# A minibinder against TonB

The target was the energy transducer TonB from an unclassified Synechococcus: MAANPQPDILARPIPGRNPPPPYPPQARRLGQQGQVLLRAKVNAQGQVQQVEIVSSSGFPALDRAAQEAVQRWEFSPALRNNAPIESWVVVPIQFTLN

The starting design was a 71-residue helical minibinder: MTERERAERELARLFREVERRARRLGDPGYVRAYAEAYREALASRGGAEPLRYIASLMRKALRDLRRRARQ

Structure prediction before any mutation:
Amino acid sequence: MAANPQPDILARPIPGRNPPPPYPPQARRLGQQGQVLLRAKVNAQGQVQQVEIVSSSGFPALDRAAQEAVQRWEFSPALRNNAPIESWVVVPIQFTLN
Amino acid sequence: MTERERAERELARLFREVERRARRLGDPGYVRAYAEAYREALASRGGAEPLRYIASLMRKALRDLRRRARQ
């Protein structure tokens, strides 16, 4: 998609609606950590249409968990001239063992 | 200086740091994603708020990049 209108307000996850992905149990047992950097295509209704991995965590299980979780997230849509529009938004997902 | 101008300066500083660290780690997808987010935030017309949001994401990114560099 080459040309999206530039938004006045960016799309963003709705606070309190979007639990982080569950830590995959095997990844936790193996001590796998990292960040998955995703892009989500969010339609004018705030629904995720597509999720792309922009930067892998280095671990396929973490990448899959992040992608699957964000596919189900709810966003406030981007706005242009006070009207909702489709947009891509960066979504970083961190997996940390503390 | 306006709130937006202040936010633009901070975002530029954060992006330069993300870019520098991500390049050192050899992670060009990281740079491309945040460069795209940076350009979209600068192009927005919503005052400081879009810039502050992207800045918050870049601060999280820098914590991750610093941790990776220590390994």

The site on TonB combined a strand surface, where nonpolar Leu37, Val54, Val90 and Pro92 lay among Gln35, Arg39 and Ser55, with a loop running from Gln6 to Pro13. Below, residues are the binder's unless assigned to the target. Structures and outcomes alike were computed, and none was measured in an assay.

## Round 1

Valine replaced Tyr34, which lay against target Leu37 and Val90 from helix 2, and tryptophan replaced Ile54, which met target Leu10 from helix 3. The variant ranked far worse than the starting design, which stood. No reliable complex was predicted; lost aromatic packing or crowding by tryptophan could have been responsible.

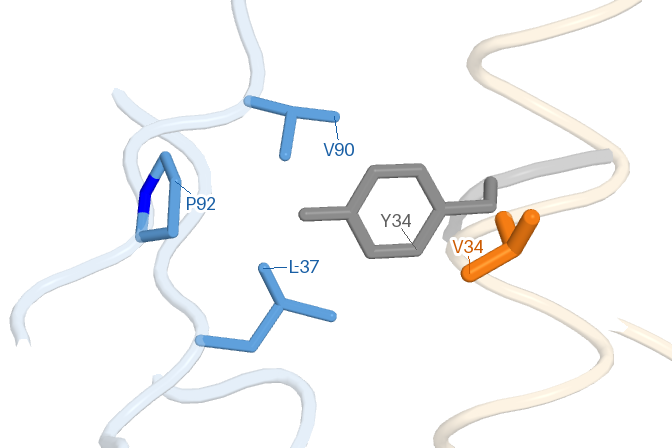
Valine in place of Tyr34, overlaid on the earlier pose near target Leu37, Val90 and Pro92, with the old side chain gray, the new orange and target residues blue. Only one of the repeated predictions is pictured each time, with dashes for its possible hydrogen bonds; only those that persist from model to model count as bonds in the text.

## Round 2

In helix 2, alanine replaced Glu40, which grazed target Trp88, and serine replaced Ala43, which rested on target Gln6. A large predicted gain made this the running best. Ala40 brushed target Gln6, Pro7 and Leu10, and Ser43 kept the old contact, although Ala33 left target Leu37 and Gly46 lost its backbone hydrogen bond to target Asp8. Shedding an unpaired charge may have helped, but neither swap was tested alone.

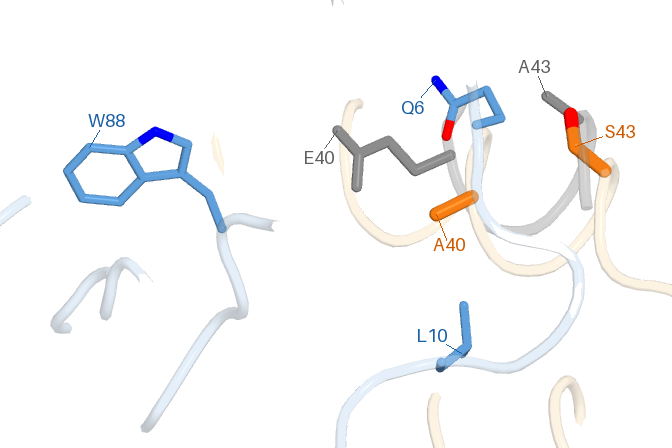
Alanine in place of Glu40 and serine in place of Ala43, with target Gln6, Leu10 and Trp88.

## Round 3

Tryptophan took the place of Pro50, seated on target Leu10 in helix 3, and serine that of Arg68, which skimmed target Ser55. The calculation strongly disfavored the pair, and it was dropped. The binder could not be placed reliably, perhaps because the indole ring overfilled proline's space.

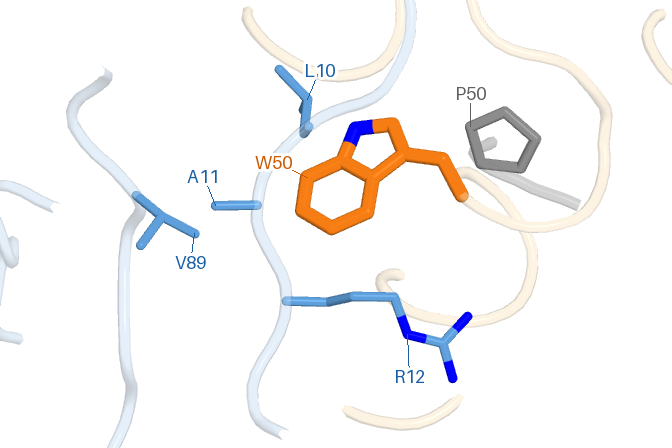
Tryptophan in place of Pro50, with target Leu10, Ala11, Arg12 and Val89.

## Round 4

Glu36 in helix 2, salt-bridged to target Arg39, became glutamine, while Ala61 in helix 3, just reaching target Gln35, became leucine. The predicted loss was large, and neither swap was kept. No dependable binding mode emerged. Glutamine cannot form a salt bridge, though leucine's bulk may also have interfered.

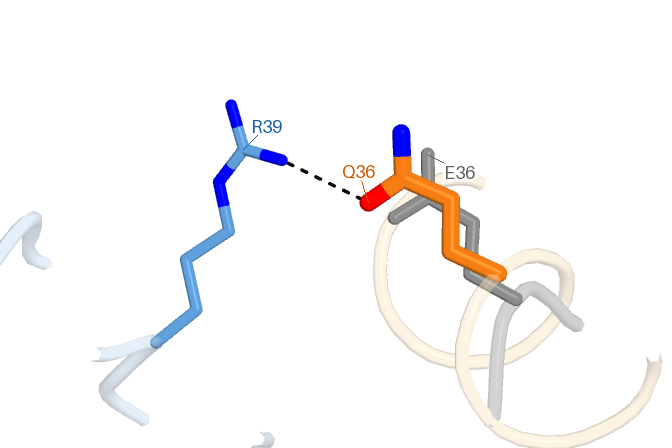
Glutamine in place of Glu36, with target Arg39.

## Round 5

Ser43, against target Gln6, reverted to alanine, and aspartate replaced Pro50 on target Leu10. This ranked better and became the running best. Both contacts persisted, and Asp50 added a hydrogen bond to the backbone of target Leu10. It also took over the salt bridge to target Arg12 from Glu49, which made a backbone hydrogen bond there instead. A carboxylate plausibly suited this loop, though the reversion may have contributed.

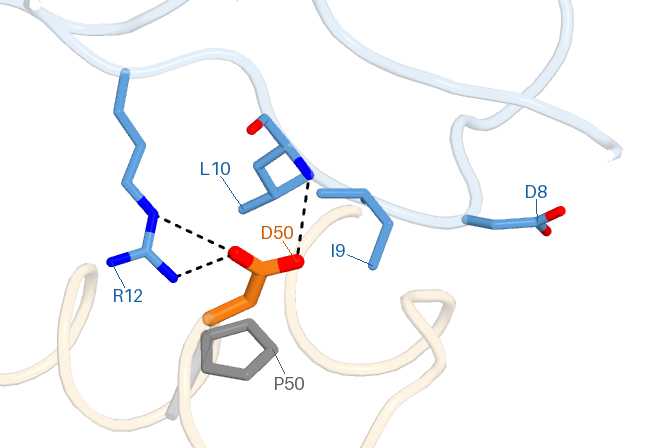
Aspartate in place of Pro50, with target Asp8, Ile9, Leu10 and Arg12.

## Round 6

Valine replaced loop residue Ser44, which touched target Leu10, and methionine replaced Leu57, on target Pro92 in helix 3. The variant ranked worse and was set aside. Val44 additionally reached target Asp8, and Met57 target Val90, so the contacts offered no clear explanation.

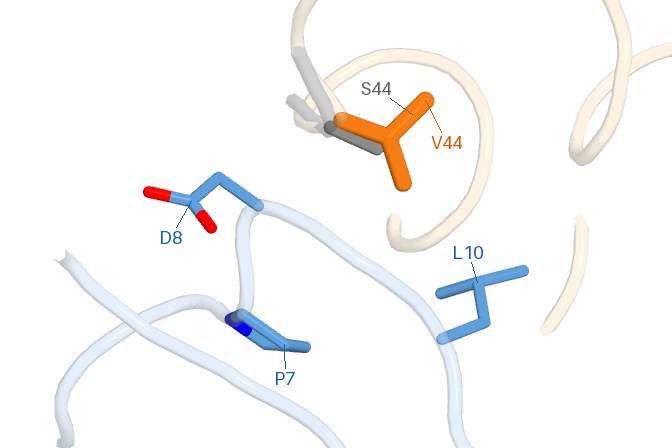
Valine in place of Ser44, with target Pro7, Asp8 and Leu10.

## Round 7

Leucine replaced Glu36, the partner of target Arg39, and asparagine replaced loop residue Arg45, which held target Asp8 by packing, backbone hydrogen bonding and a salt bridge. A predicted loss left the running best unchanged. Leu36 found no lasting partner, while Asn45 retained the packing and backbone bond. The missing salt bridges were the likely cost.

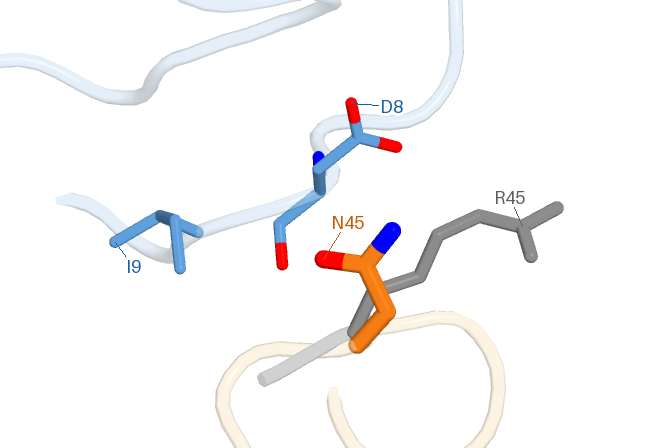
Asparagine in place of Arg45, with target Asp8 and Ile9.

## Round 8

Loop residue Asp27, hydrogen-bonded to target Ser55, became serine, and Asp64 in helix 3, against target Gln35, became leucine. Ranking far worse, the pair was discarded. Leu64 still met target Gln35, as did Tyr30, but Ser27 disengaged. Either the broken hydrogen bond or a nonpolar group beside an amide could have hurt.

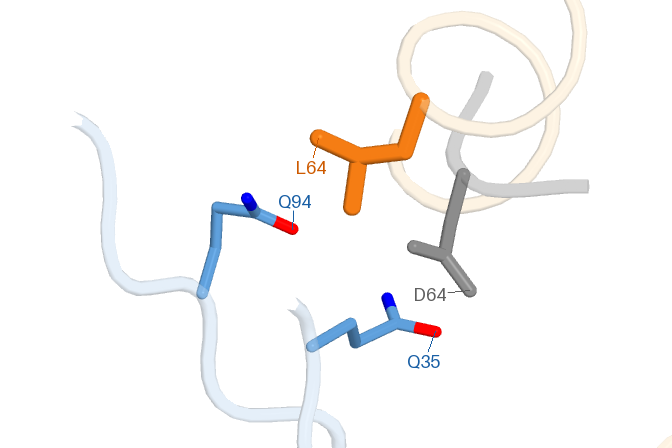
Leucine in place of Asp64, with target Gln35 and Gln94.

## Round 9

In helix 3, tryptophan replaced Tyr53, which lay along target Arg12, and aspartate replaced Arg68, at the fringe of target Ser55. The result was a large predicted loss, and the running best stood. Asp68 made no stable contact, yet Trp53 extended to target Pro13, and Asp64 gained interactions with target Gln35 and Gln94. These changes did not explain the loss.

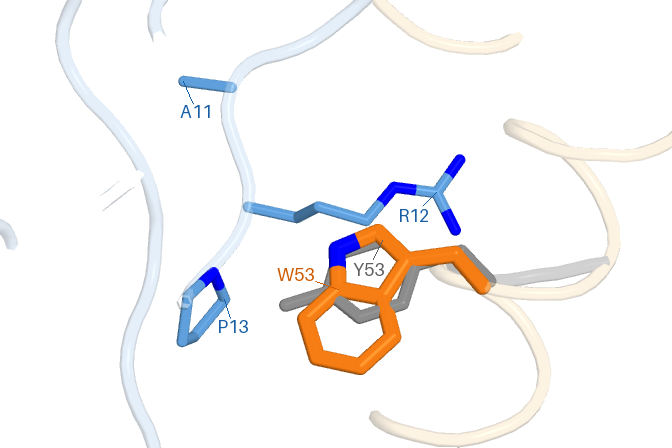
Tryptophan in place of Tyr53, with target Ala11, Arg12 and Pro13.

## Round 10

Arginine replaced Ser44, beside target Leu10, and glutamine replaced Glu49, which had a backbone hydrogen bond with target Arg12. Heavily disfavored by the calculation, the variant went no further. Gln49 kept that bond, but Arg44 traded target Leu10 for Asp8, with which Arg45 lost its backbone bond. The longer side chain may have unsettled the binder's loop.

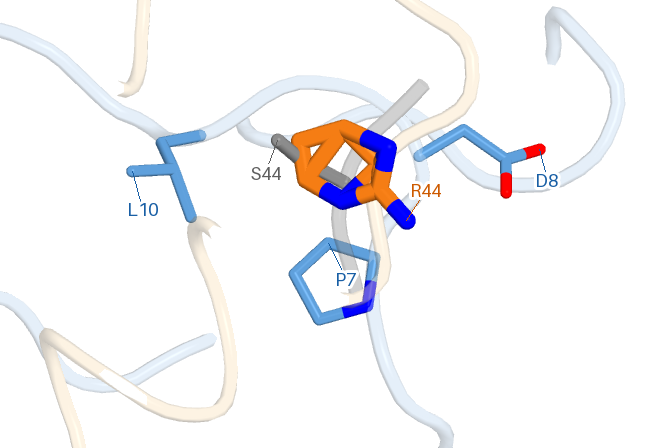
Arginine in place of Ser44, with target Pro7, Asp8 and Leu10.

## Round 11

Proline returned in place of Asp50, which engaged target Leu10 and Arg12, and methionine replaced Lys60 in helix 3, marginally touching target Gln35. The ranking was essentially unchanged, so the running best remained. Pro50 only grazed target Leu10, Glu49 recovered the salt bridge to target Arg12, and Met60 settled on target Pro92. Gains and losses may have cancelled.

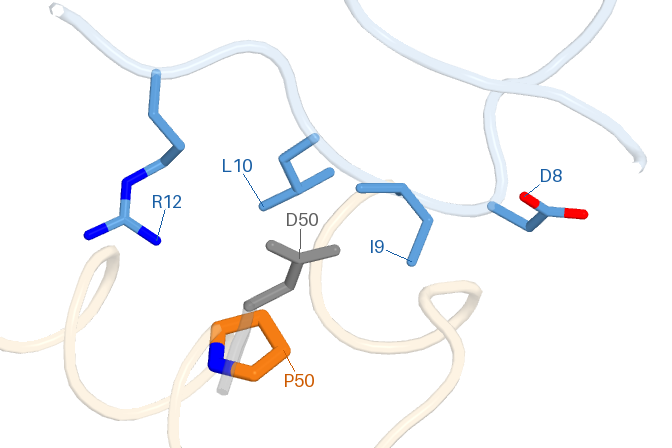
Proline in place of Asp50, with target Asp8, Ile9, Leu10 and Arg12.

## Round 12

Leucine replaced both Ala40, lightly touching target Gln6 and Leu10, and Asp50, bonded to target Leu10 and Arg12. This ranked far worse and was not kept. The complex had no trustworthy predicted arrangement, possibly reflecting crowding around target Leu10 and the removal of polar bonds.

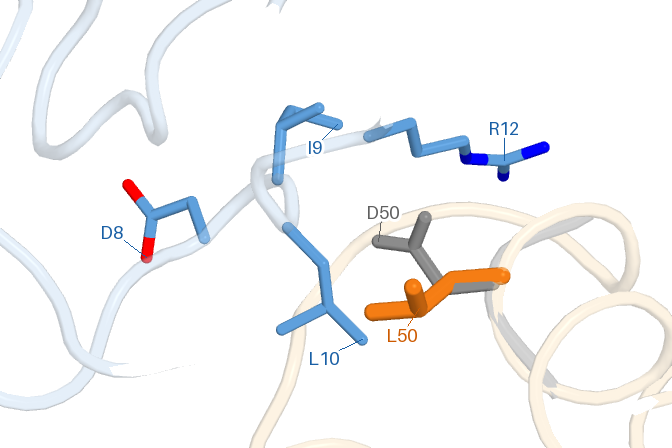
Leucine in place of Asp50, overlaid on the earlier pose, with target Asp8, Ile9, Leu10 and Arg12.

## Round 13

Proline replaced both Ala33, against target Val54 in helix 2, and Asp64, against target Gln35. A large predicted loss ruled the pair out. Pro33 added contact with target Leu37, but Pro64 disengaged, Asp27 released target Ser55, and Tyr30 lost its hold on target Gln35 and Leu37. Lacking a backbone NH, proline probably distorted one or both helices.

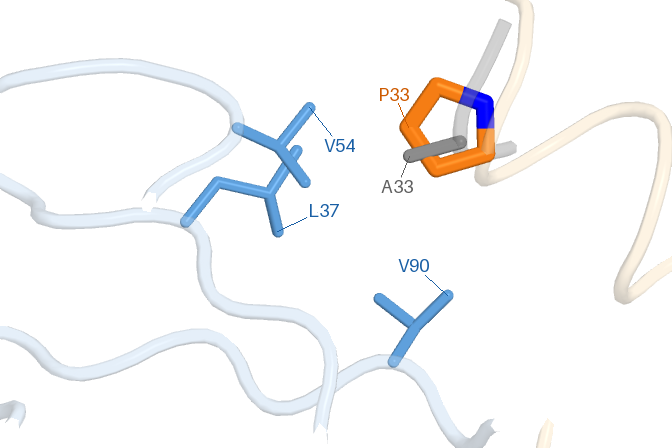
Proline in place of Ala33, with target Leu37, Val54 and Val90.

## Round 14

Leucine replaced Tyr30 in helix 2, which hydrogen-bonded to target Gln35 and rested on target Leu37 and Ser55; methionine again replaced Lys60, near target Gln35. The calculation favored this variant, making it the running best. Leu30 preserved the packing without the hydrogen bond, while Met60 met target Pro92 and formed a backbone hydrogen bond with target Gln35. Ala37 succeeded Tyr34 on target Val90. The aliphatic pair may have fitted the strands better, though their contributions were not separated.

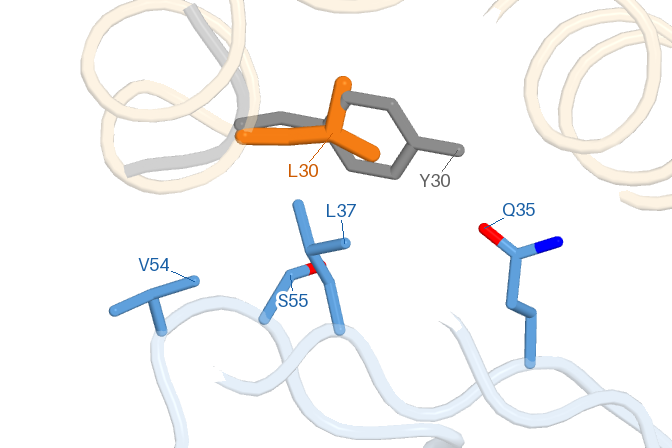
Leucine in place of Tyr30, with target Gln35, Leu37, Val54 and Ser55.

## Round 15

Leu30, on target Leu37 and Ser55, became phenylalanine, and Asp50, engaging target Leu10 and Arg12, became asparagine. Together they ranked far worse and were dropped. Phe30 kept the same partners, and Asn50 bonded to the backbone of target Asp8 and Leu10. However, the salt bridge to target Arg12 vanished, as did Met60's bond with target Gln35. Unlike in round 11, Glu49 did not restore the bridge, which may have mattered.

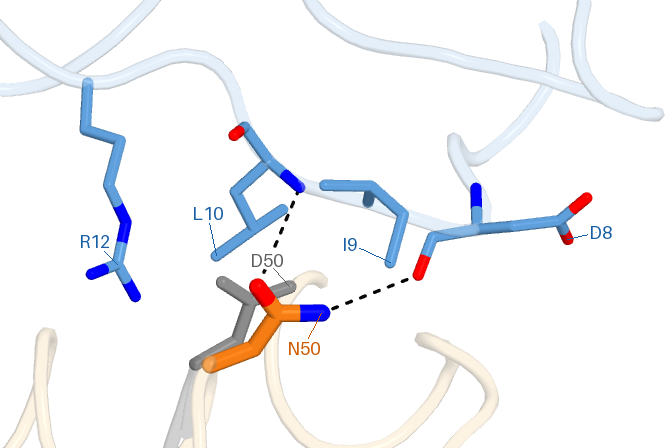
Asparagine in place of Asp50, with target Asp8, Ile9, Leu10 and Arg12.

## Round 16

Valine replaced both Ala33, now only brushing target Leu37, Val54 and Val90, and Ala43, on target Gln6. The outcome was a predicted loss, leaving the running best intact. Val33 pressed against target Val54 and Val90, but Val43 lost contact, Leu30 and Ala37 gave up some packing, and Glu36 parted from target Arg39. Branched side chains may have displaced helix 2.

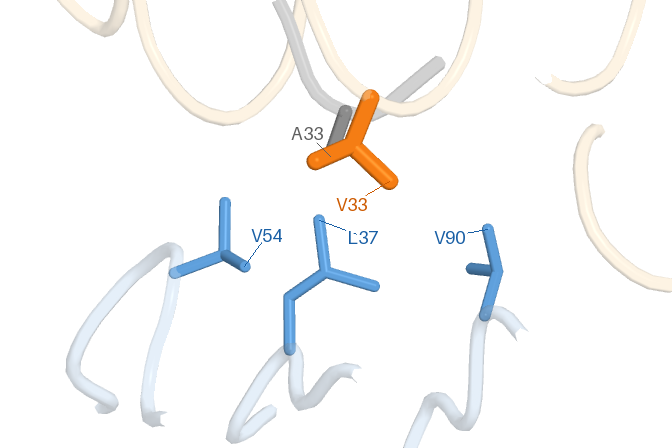
Valine in place of Ala33, with target Leu37, Val54 and Val90.

## The final design and what the predictions favored

The best design came from round 14. It carried Leu30, Ala40, Asp50 and Met60, ranked far better than the start, and had a confidently predicted interface.

Its sequence was: MTERERAERELARLFREVERRARRLGDPGLVRAYAEAYRAALASRGGAEDLRYIASLMRMALRDLRRRARQ

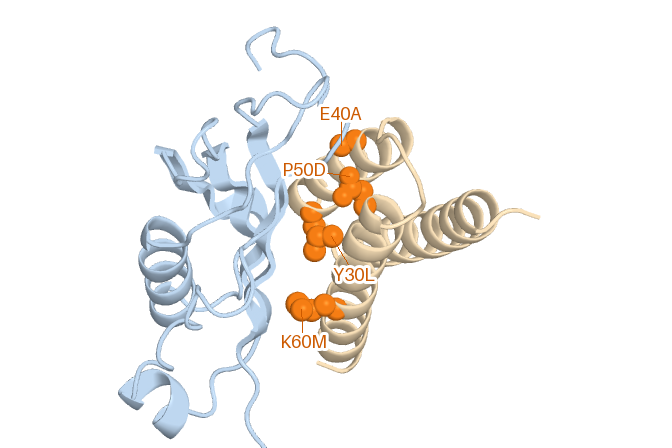
The final complex, with the target pale blue, the binder pale orange and side chains differing from the start as orange spheres.

Because swaps came in pairs, preferences at single positions remained inferences. Over the target's strands, the predictions favored nonpolar packing: Leu30 and Tyr34 on target Leu37, Ala37 on target Val90, and Leu57 and Met60 on target Pro92. Acidic Asp27, Glu36 and Asp64 bordered this patch, meeting target Ser55, Arg39 and Gln35 respectively.

Along the target's loop, they favored complementary charges, with Arg45 facing target Asp8 and an acid, Asp50 or possibly Glu49, facing target Arg12. Tyr53 and Ile54 supplied packing on target Arg12 and Leu10, while positions 40, 43 and 44 stayed small.

The changes to avoid, by these predictions, were added bulk at 33, 40, 43, 44 or 50, tryptophan at 53 or 54, proline at 33 or 64, and removal of a salt bridge without a replacement.